The target is a DUF551 domain-containing protein from Coprococcus, possibly just one domain of it. The site combines a helical patch with neighboring strands and loops, and the binder is a nanobody (VHH).

Target sequence: MSNGWIPTTERLPDQREFIESYVQSAYAAEFLVTIEGADKATTLYYSQTGVWFDEQREPYKVVAWMPLPERYKG

Starting nanobody: EVQLVESGGGLVQPGRSLTLSCAASGFTVSRWLMGWYRQAPGKQRELVAAILGGVTYYADSVKGRFTISRDNAKNSIYLQMNSLRPEDTALYYCAALIEEDYIFTLYWGQGTQVTVSS

The two are predicted to dock like this:
Amino acid sequence: MSNGWIPTTERLPDQREFIESYVQSAYAAEFLVTIEGADKATTLYYSQTGVWFDEQREPYKVVAWMPLPERYKG
Amino acid sequence: EVQLVESGGGLVQPGRSLTLSCAASGFTVSRWLMGWYRQAPGKQRELVAAILGGVTYYADSVKGRFTISRDNAKNSIYLQMNSLRPEDTALYYCAALIEEDYIFTLYWGQGTQVTVSS
Repeated sequence: MSNGWIPTTERLPDQREFIESYVQSAYAAEFLVTIEGADKATTLYYSQTGVWFDEQREPYKVVAWMPLPERYKG
Repeated sequence: EVQLVESGGGLVQPGRSLTLSCAASGFTVSRWLMGWYRQAPGKQRELVAAILGGVTYYADSVKGRFTISRDNAKNSIYLQMNSLRPEDTALYYCAALIEEDYIFTLYWGQGTQVTVSS
């Protein structure tokens, strides 16, 4: 069901996941997310204090997340 | 007001060691992601090392030679640089990723120059 997806009720990103995402995303920790009520997955930033937000700094309720895959390098 | 003040840069010979320091004020270093970046002339600024809580990260080019550390009592972070090479020559910056009211800002120090030359 959740191949790679992590429900937020199970756990949130930890400090290592935060840092690893931060270094990949050039100054921001960013994850693939499912926003509550949305019919498509998207990406959001994740704050050090546990808030999911977009580039306009609007907060969202996230029900599941996963690390972003590496970019295509072909 | 957030301030980061780097010190400890200098001219050193290859194979030697140097310790950089970053004194922070206006925030608590243990609460936020702290890092060391470097920029050589004509190159992009790159993350060298980062620390958040008990977790550290190092760029592949410095892993095993550089160590980031934090002293909460002095509200400071450090970069121990061992086995220095000419390609480590750069302006080194302390940085902090701080969040206030869902706005995150990457603050930078002024930079401290490290020159590795025989």

Numbering is sequential along each chain, not an antibody scheme, and residues are the binder's unless marked as the target's. Every structure and outcome here comes from prediction, with nothing measured.

At the start, CDR2 lies against target Gln15, Arg16, Phe18, Ile19 and Val23 on the helical patch. CDR1 spans from that patch to target Gln48 and Thr49, while CDR3 reaches target Tyr27, Val51, Phe53 and Arg57. Each candidate is compared with the parent, the best design so far.

## Candidate 1: Y57F

Y57F in CDR2 ranks worse and is dropped. Tyr57 rests against target Ile19 and Val23. Phenylalanine lacks only the hydroxyl, but this complex cannot be modelled with confidence, so contacts offer no explanation.

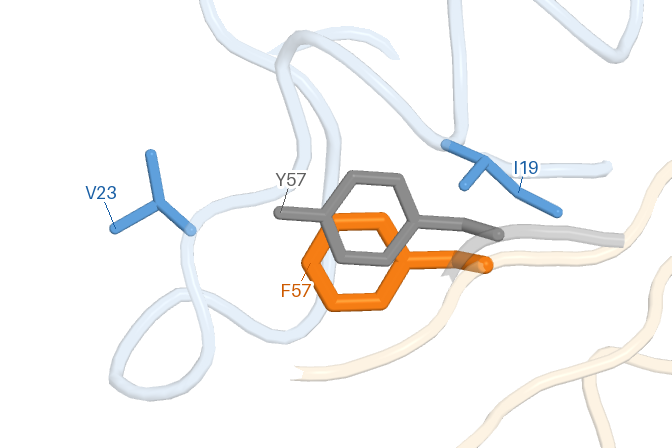
Y57F beside target Ile19 and Val23, with the old side chain gray, the new one orange and target residues blue. Here and below, any dashes link polar atoms that lie close in one sampled model; some don't hold up in repeat predictions, and the text doesn't count them.

## Candidate 2: R31H and G53L

Together, R31H in CDR1 and G53L in CDR2 are predicted to be neutral, so the parent stays. His31 gives up a marginal contact with target Gln48, while Leu53 packs against target Gln15, which glycine only grazes. Elsewhere Leu47 gains target Tyr27 as Leu106 loses it, so gains and losses may cancel.

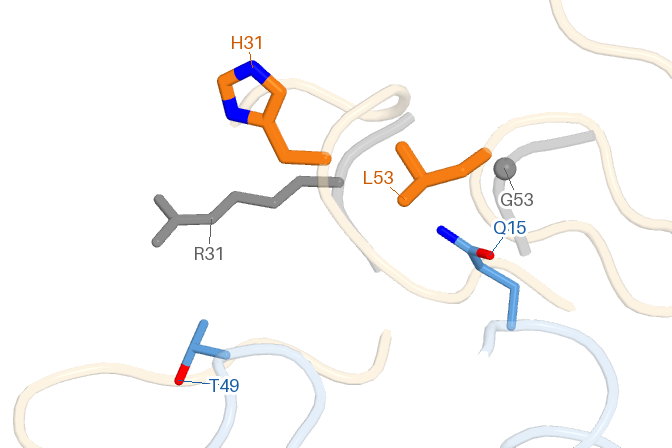
G53L and R31H with target Gln15 and Thr49.

## Candidate 3: T105D

Predicted affinity increases with T105D in CDR3, making this the new parent. Neither threonine nor aspartate holds a steady target contact. Leu47 picks up target Tyr22 and Leu106 leaves target Tyr27, which does not readily explain the gain. The new negative charge might complement target Arg57.

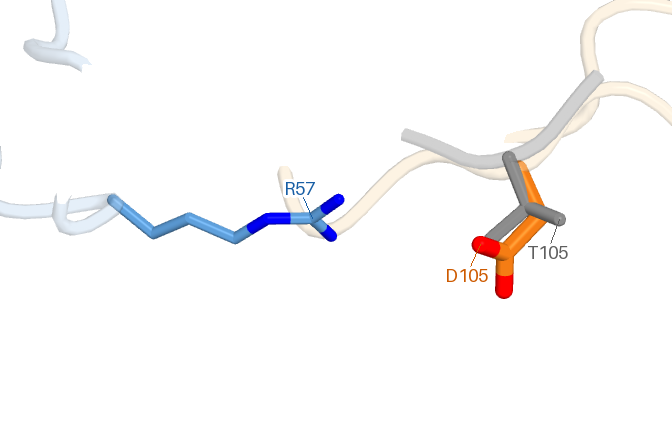
T105D with target Arg57.

## Candidate 4: V55N and F104P

V55N in CDR2 plus F104P in CDR3 ranks better, and both join Asp105 in the parent. Asn55 keeps valine's contacts with the polar target residues Gln15 and Arg16 but leaves target Ile19. Pro104 retains target Tyr27 and Phe53, losing target Ala28 and a backbone hydrogen bond to target Arg57, while Ile103 gains target Phe53.

Proline may stiffen the loop and asparagine may suit its polar neighbors, but the credit cannot be divided.

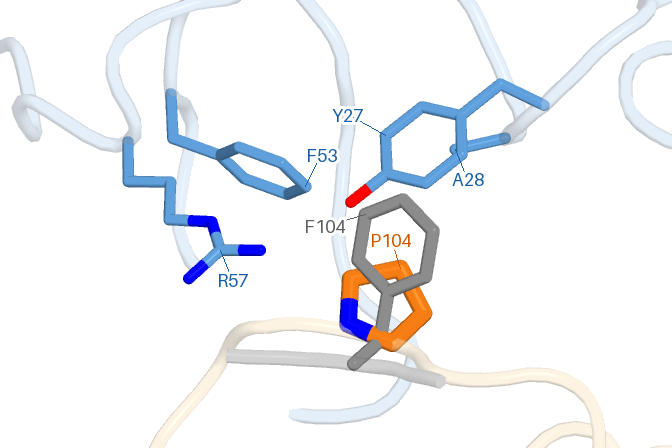
F104P with target Tyr27, Ala28, Phe53 and Arg57.

## Candidate 5: D101R and I103F

The CDR3 pair D101R and I103F is predicted to be deleterious and is not kept. Position 101 only brushes target Thr49 either way. Phe103 stays on target Arg57 but trades target Phe53 for target Tyr27, which Pro104 loses. The ring may displace its neighbor, though the charge reversal could also matter.

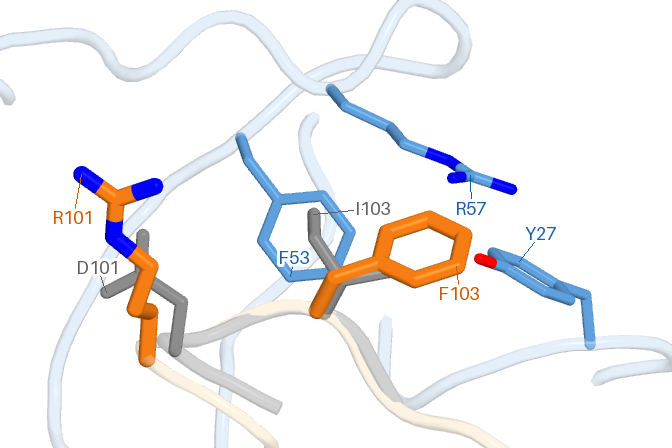
I103F and D101R with target Tyr27, Phe53 and Arg57.

## Candidate 6: E99N

With E99N in CDR3, predicted affinity decreases. In the current parent, Glu99 lies against target Ser47 and hydrogen-bonds to both the backbone and side chains of target Gln48 and Thr49. Asn99 keeps only a bond to target Thr49, and Leu97 loses its backbone bond to target Gln48. The shorter, uncharged amide probably cannot sustain this network, and Glu99 stays.

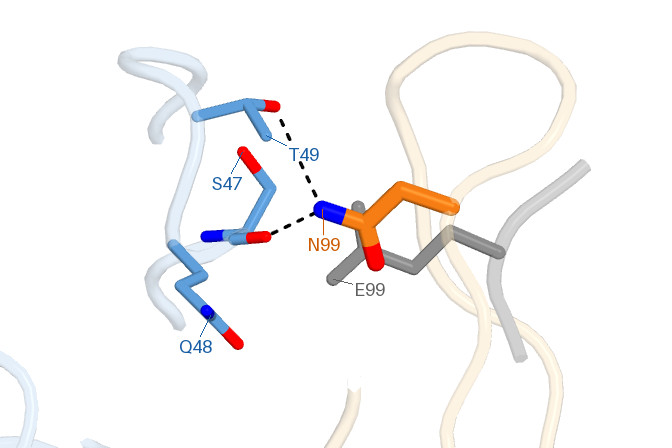
E99N with target Ser47, Gln48 and Thr49.

## Candidate 7: I51V and E99S

Combining I51V in CDR2 with E99S ranks worse, leaving the parent unchanged. Position 51 hardly reaches target Ile19 before or after. Ser99 loses all of glutamate's hydrogen bonds and merely skims target Thr49, making it the likelier cause, although it is not tested alone.

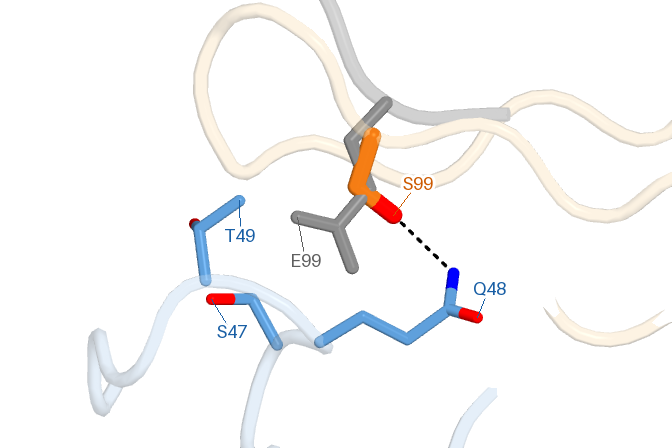
E99S with target Ser47, Gln48 and Thr49.

## Candidate 8: R31A and Y102F

Predicted affinity falls with R31A in CDR1 and Y102F in CDR3, so both are discarded. Position 31 remains peripheral. Phe102 still covers target Val51, Phe53 and Pro59, but simple packing on target Arg57 replaces tyrosine's hydrogen bond to that residue's backbone. Ile103 also loses target Phe53, and Pro104 loses target Tyr27. The hydroxyl may help position the loop, though R31A could contribute.

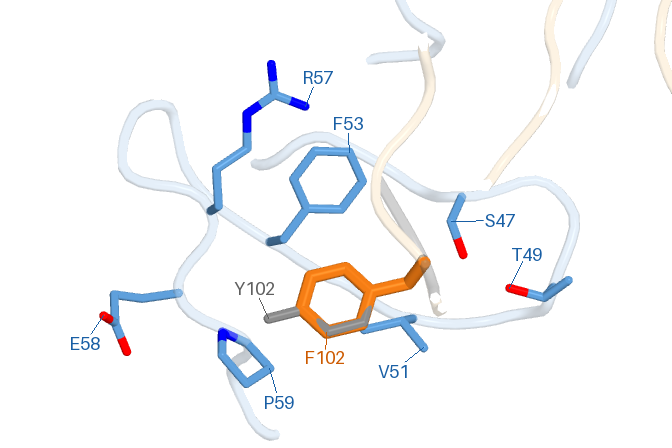
Y102F amid target residues including Val51, Phe53, Arg57 and Pro59.

## Candidate 9: I103G

I103G in CDR3 is predicted to be deleterious. Isoleucine packs against target Phe53 and Arg57, which glycine scarcely reaches, and Glu99 loses its bonds to target Thr49. A new salt bridge from Asp105 to target Arg57 apparently cannot offset the lost packing and a presumably floppier loop. Ile103 is retained.

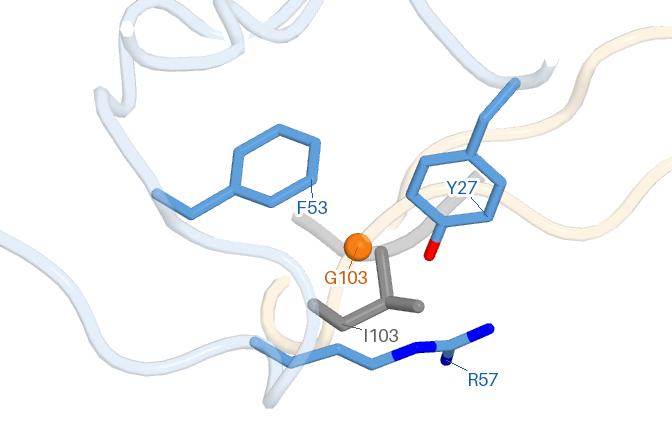
I103G with target Tyr27, Phe53 and Arg57.

## Candidate 10: L52S

The CDR2 mutation L52S ranks worse and is set aside. Leu52 sits against target Gln15 and Phe18, whereas serine contacts target Ile19 instead. A small polar side chain probably cannot replace leucine's hydrophobic cover over the aromatic ring.

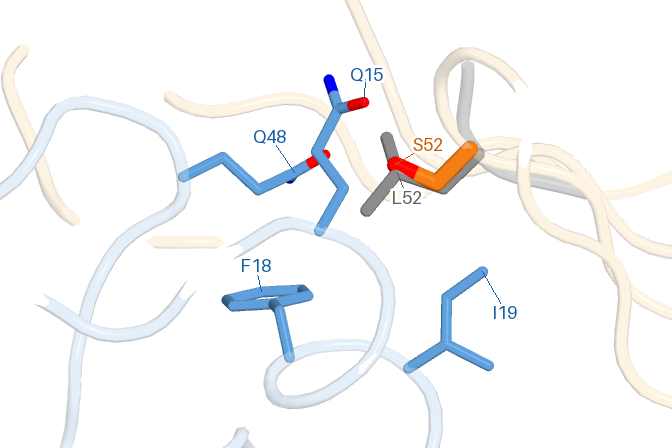
L52S with target Gln15, Phe18, Ile19 and Gln48.

## Candidate 11: N55L

N55L in CDR2 decreases predicted affinity, so Asn55 remains. Both side chains touch target Gln15 and Arg16, and the contacts alone do not explain the difference. A preference for a polar partner here would fit both this result and the earlier replacement of valine.

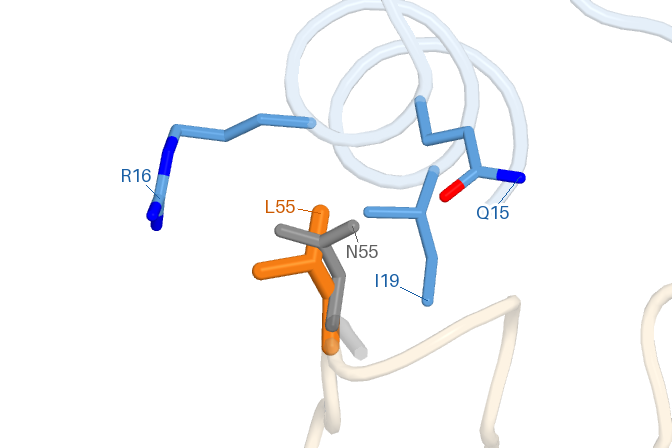
N55L with target Gln15, Arg16 and Ile19.

## Candidate 12: D101K

D101K in CDR3 ranks about level with the parent and is not adopted. Either residue only grazes target Thr49. Charge reversal seems tolerated here, which points toward I103F as the problem in candidate 5, although lysine is not arginine.

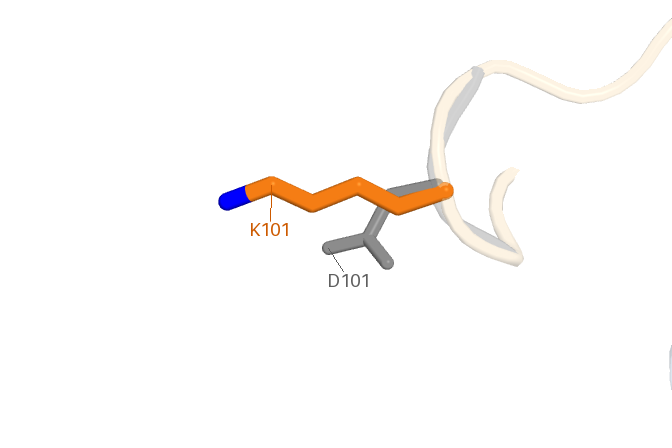
D101K, with no target residue close enough to draw.

## Candidate 13: L106D

Predicted affinity is essentially unchanged by L106D in CDR3, and the parent stands. Leucine's faint contact with target Tyr22 disappears. Framework Tyr37 and Leu47 gain target Tyr27, perhaps balancing packing lost by Ile103 and Pro104.

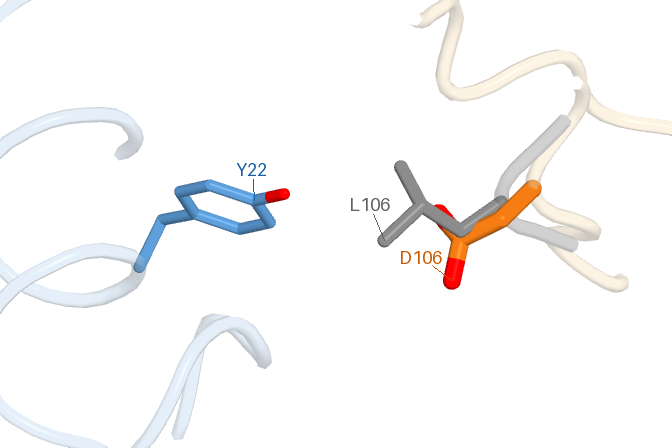
L106D with target Tyr22.

## Candidate 14: Y57F

On the current parent, Y57F is predicted to be neutral and is not carried forward. Both rings pack against target Ile19 and Val23, suggesting that the hydroxyl is dispensable here. The same mutation ranks worse in the starting design, so a result need not transfer between backgrounds.

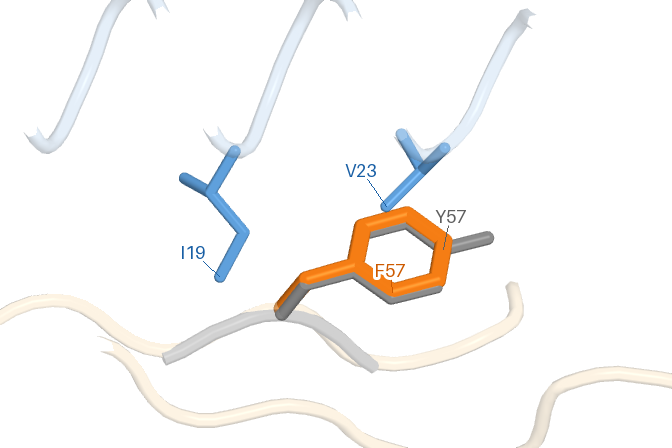
Y57F with target Ile19 and Val23.

## Candidate 15: E99T

E99T in CDR3 ranks far worse and is rejected. Threonine touches target Thr49 but makes none of glutamate's hydrogen bonds. Leu33 and Leu97 also lose their backbone bonds to target Gln48. The short, branched side chain seems to unsettle the wider grip on this target loop, despite new backbone bonds from Arg31 and Asp101.

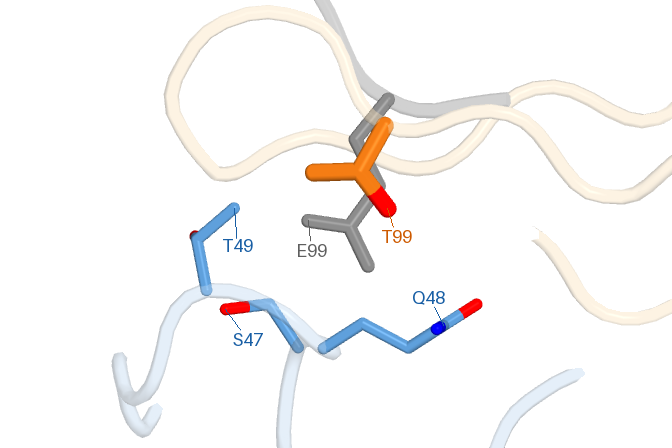
E99T with target Ser47, Gln48 and Thr49.

## Candidate 16: G53T and I103W

Pairing G53T in CDR2 with I103W in CDR3 lowers predicted affinity, and neither is kept. Thr53 turns a glancing contact with target Gln15 into packing and a hydrogen bond. Trp103 retains target Phe53 and Arg57 and adds target Tyr27, which Pro104 again loses. As with Phe103, crowding is plausible, but neither mutation is isolated.

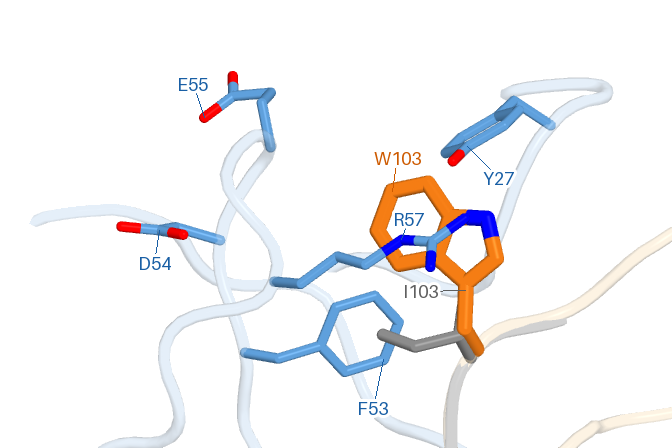
I103W with target Tyr27, Phe53, Asp54, Glu55 and Arg57.

## The final design

The best design is candidate 4, carrying V55N, F104P and T105D. It ranks far better than the start, and its predicted interface is moderately confident.

Final sequence: EVQLVESGGGLVQPGRSLTLSCAASGFTVSRWLMGWYRQAPGKQRELVAAILGGNTYYADSVKGRFTISRDNAKNSIYLQMNSLRPEDTALYYCAALIEEDYIPDLYWGQGTQVTVSS

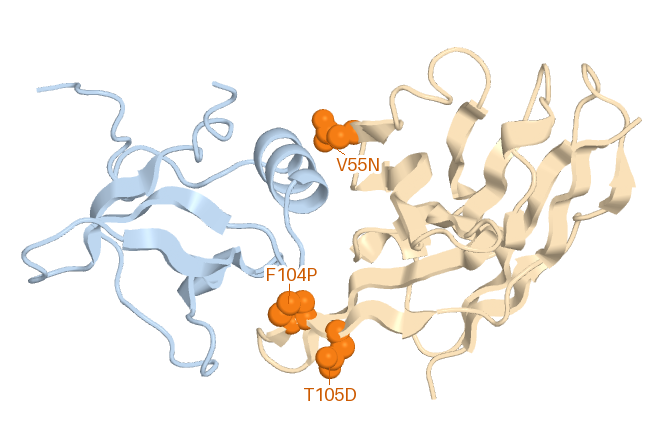
The final complex, with the target pale blue, the binder pale orange and side chains that differ from the start as orange spheres.

## What this target wants

The predictions most clearly favor Glu99, whose long, acidic side chain hydrogen-bonds to target Gln48 and Thr49, alongside backbone bonds from Leu33 and Leu97. Around target Phe53, they favor an aromatic ring with a hydroxyl at 102 and a medium-sized aliphatic residue at 103. Pro104 belongs to the best loop but is never tested alone, while Asp105 is favored without a steady contact.

On the helical patch, the models favor hydrophobic Leu52 against target Phe18 and polar Asn55 beside target Gln15 and Arg16, with an aromatic residue at 57 covering target Ile19 and Val23. Positions 101 and 106 look more tolerant.

The predictions argue against shortening Glu99, shrinking Leu52 or Ile103, placing leucine at 55 and, less certainly, putting a bulky aromatic at 103 or removing the Tyr102 hydroxyl.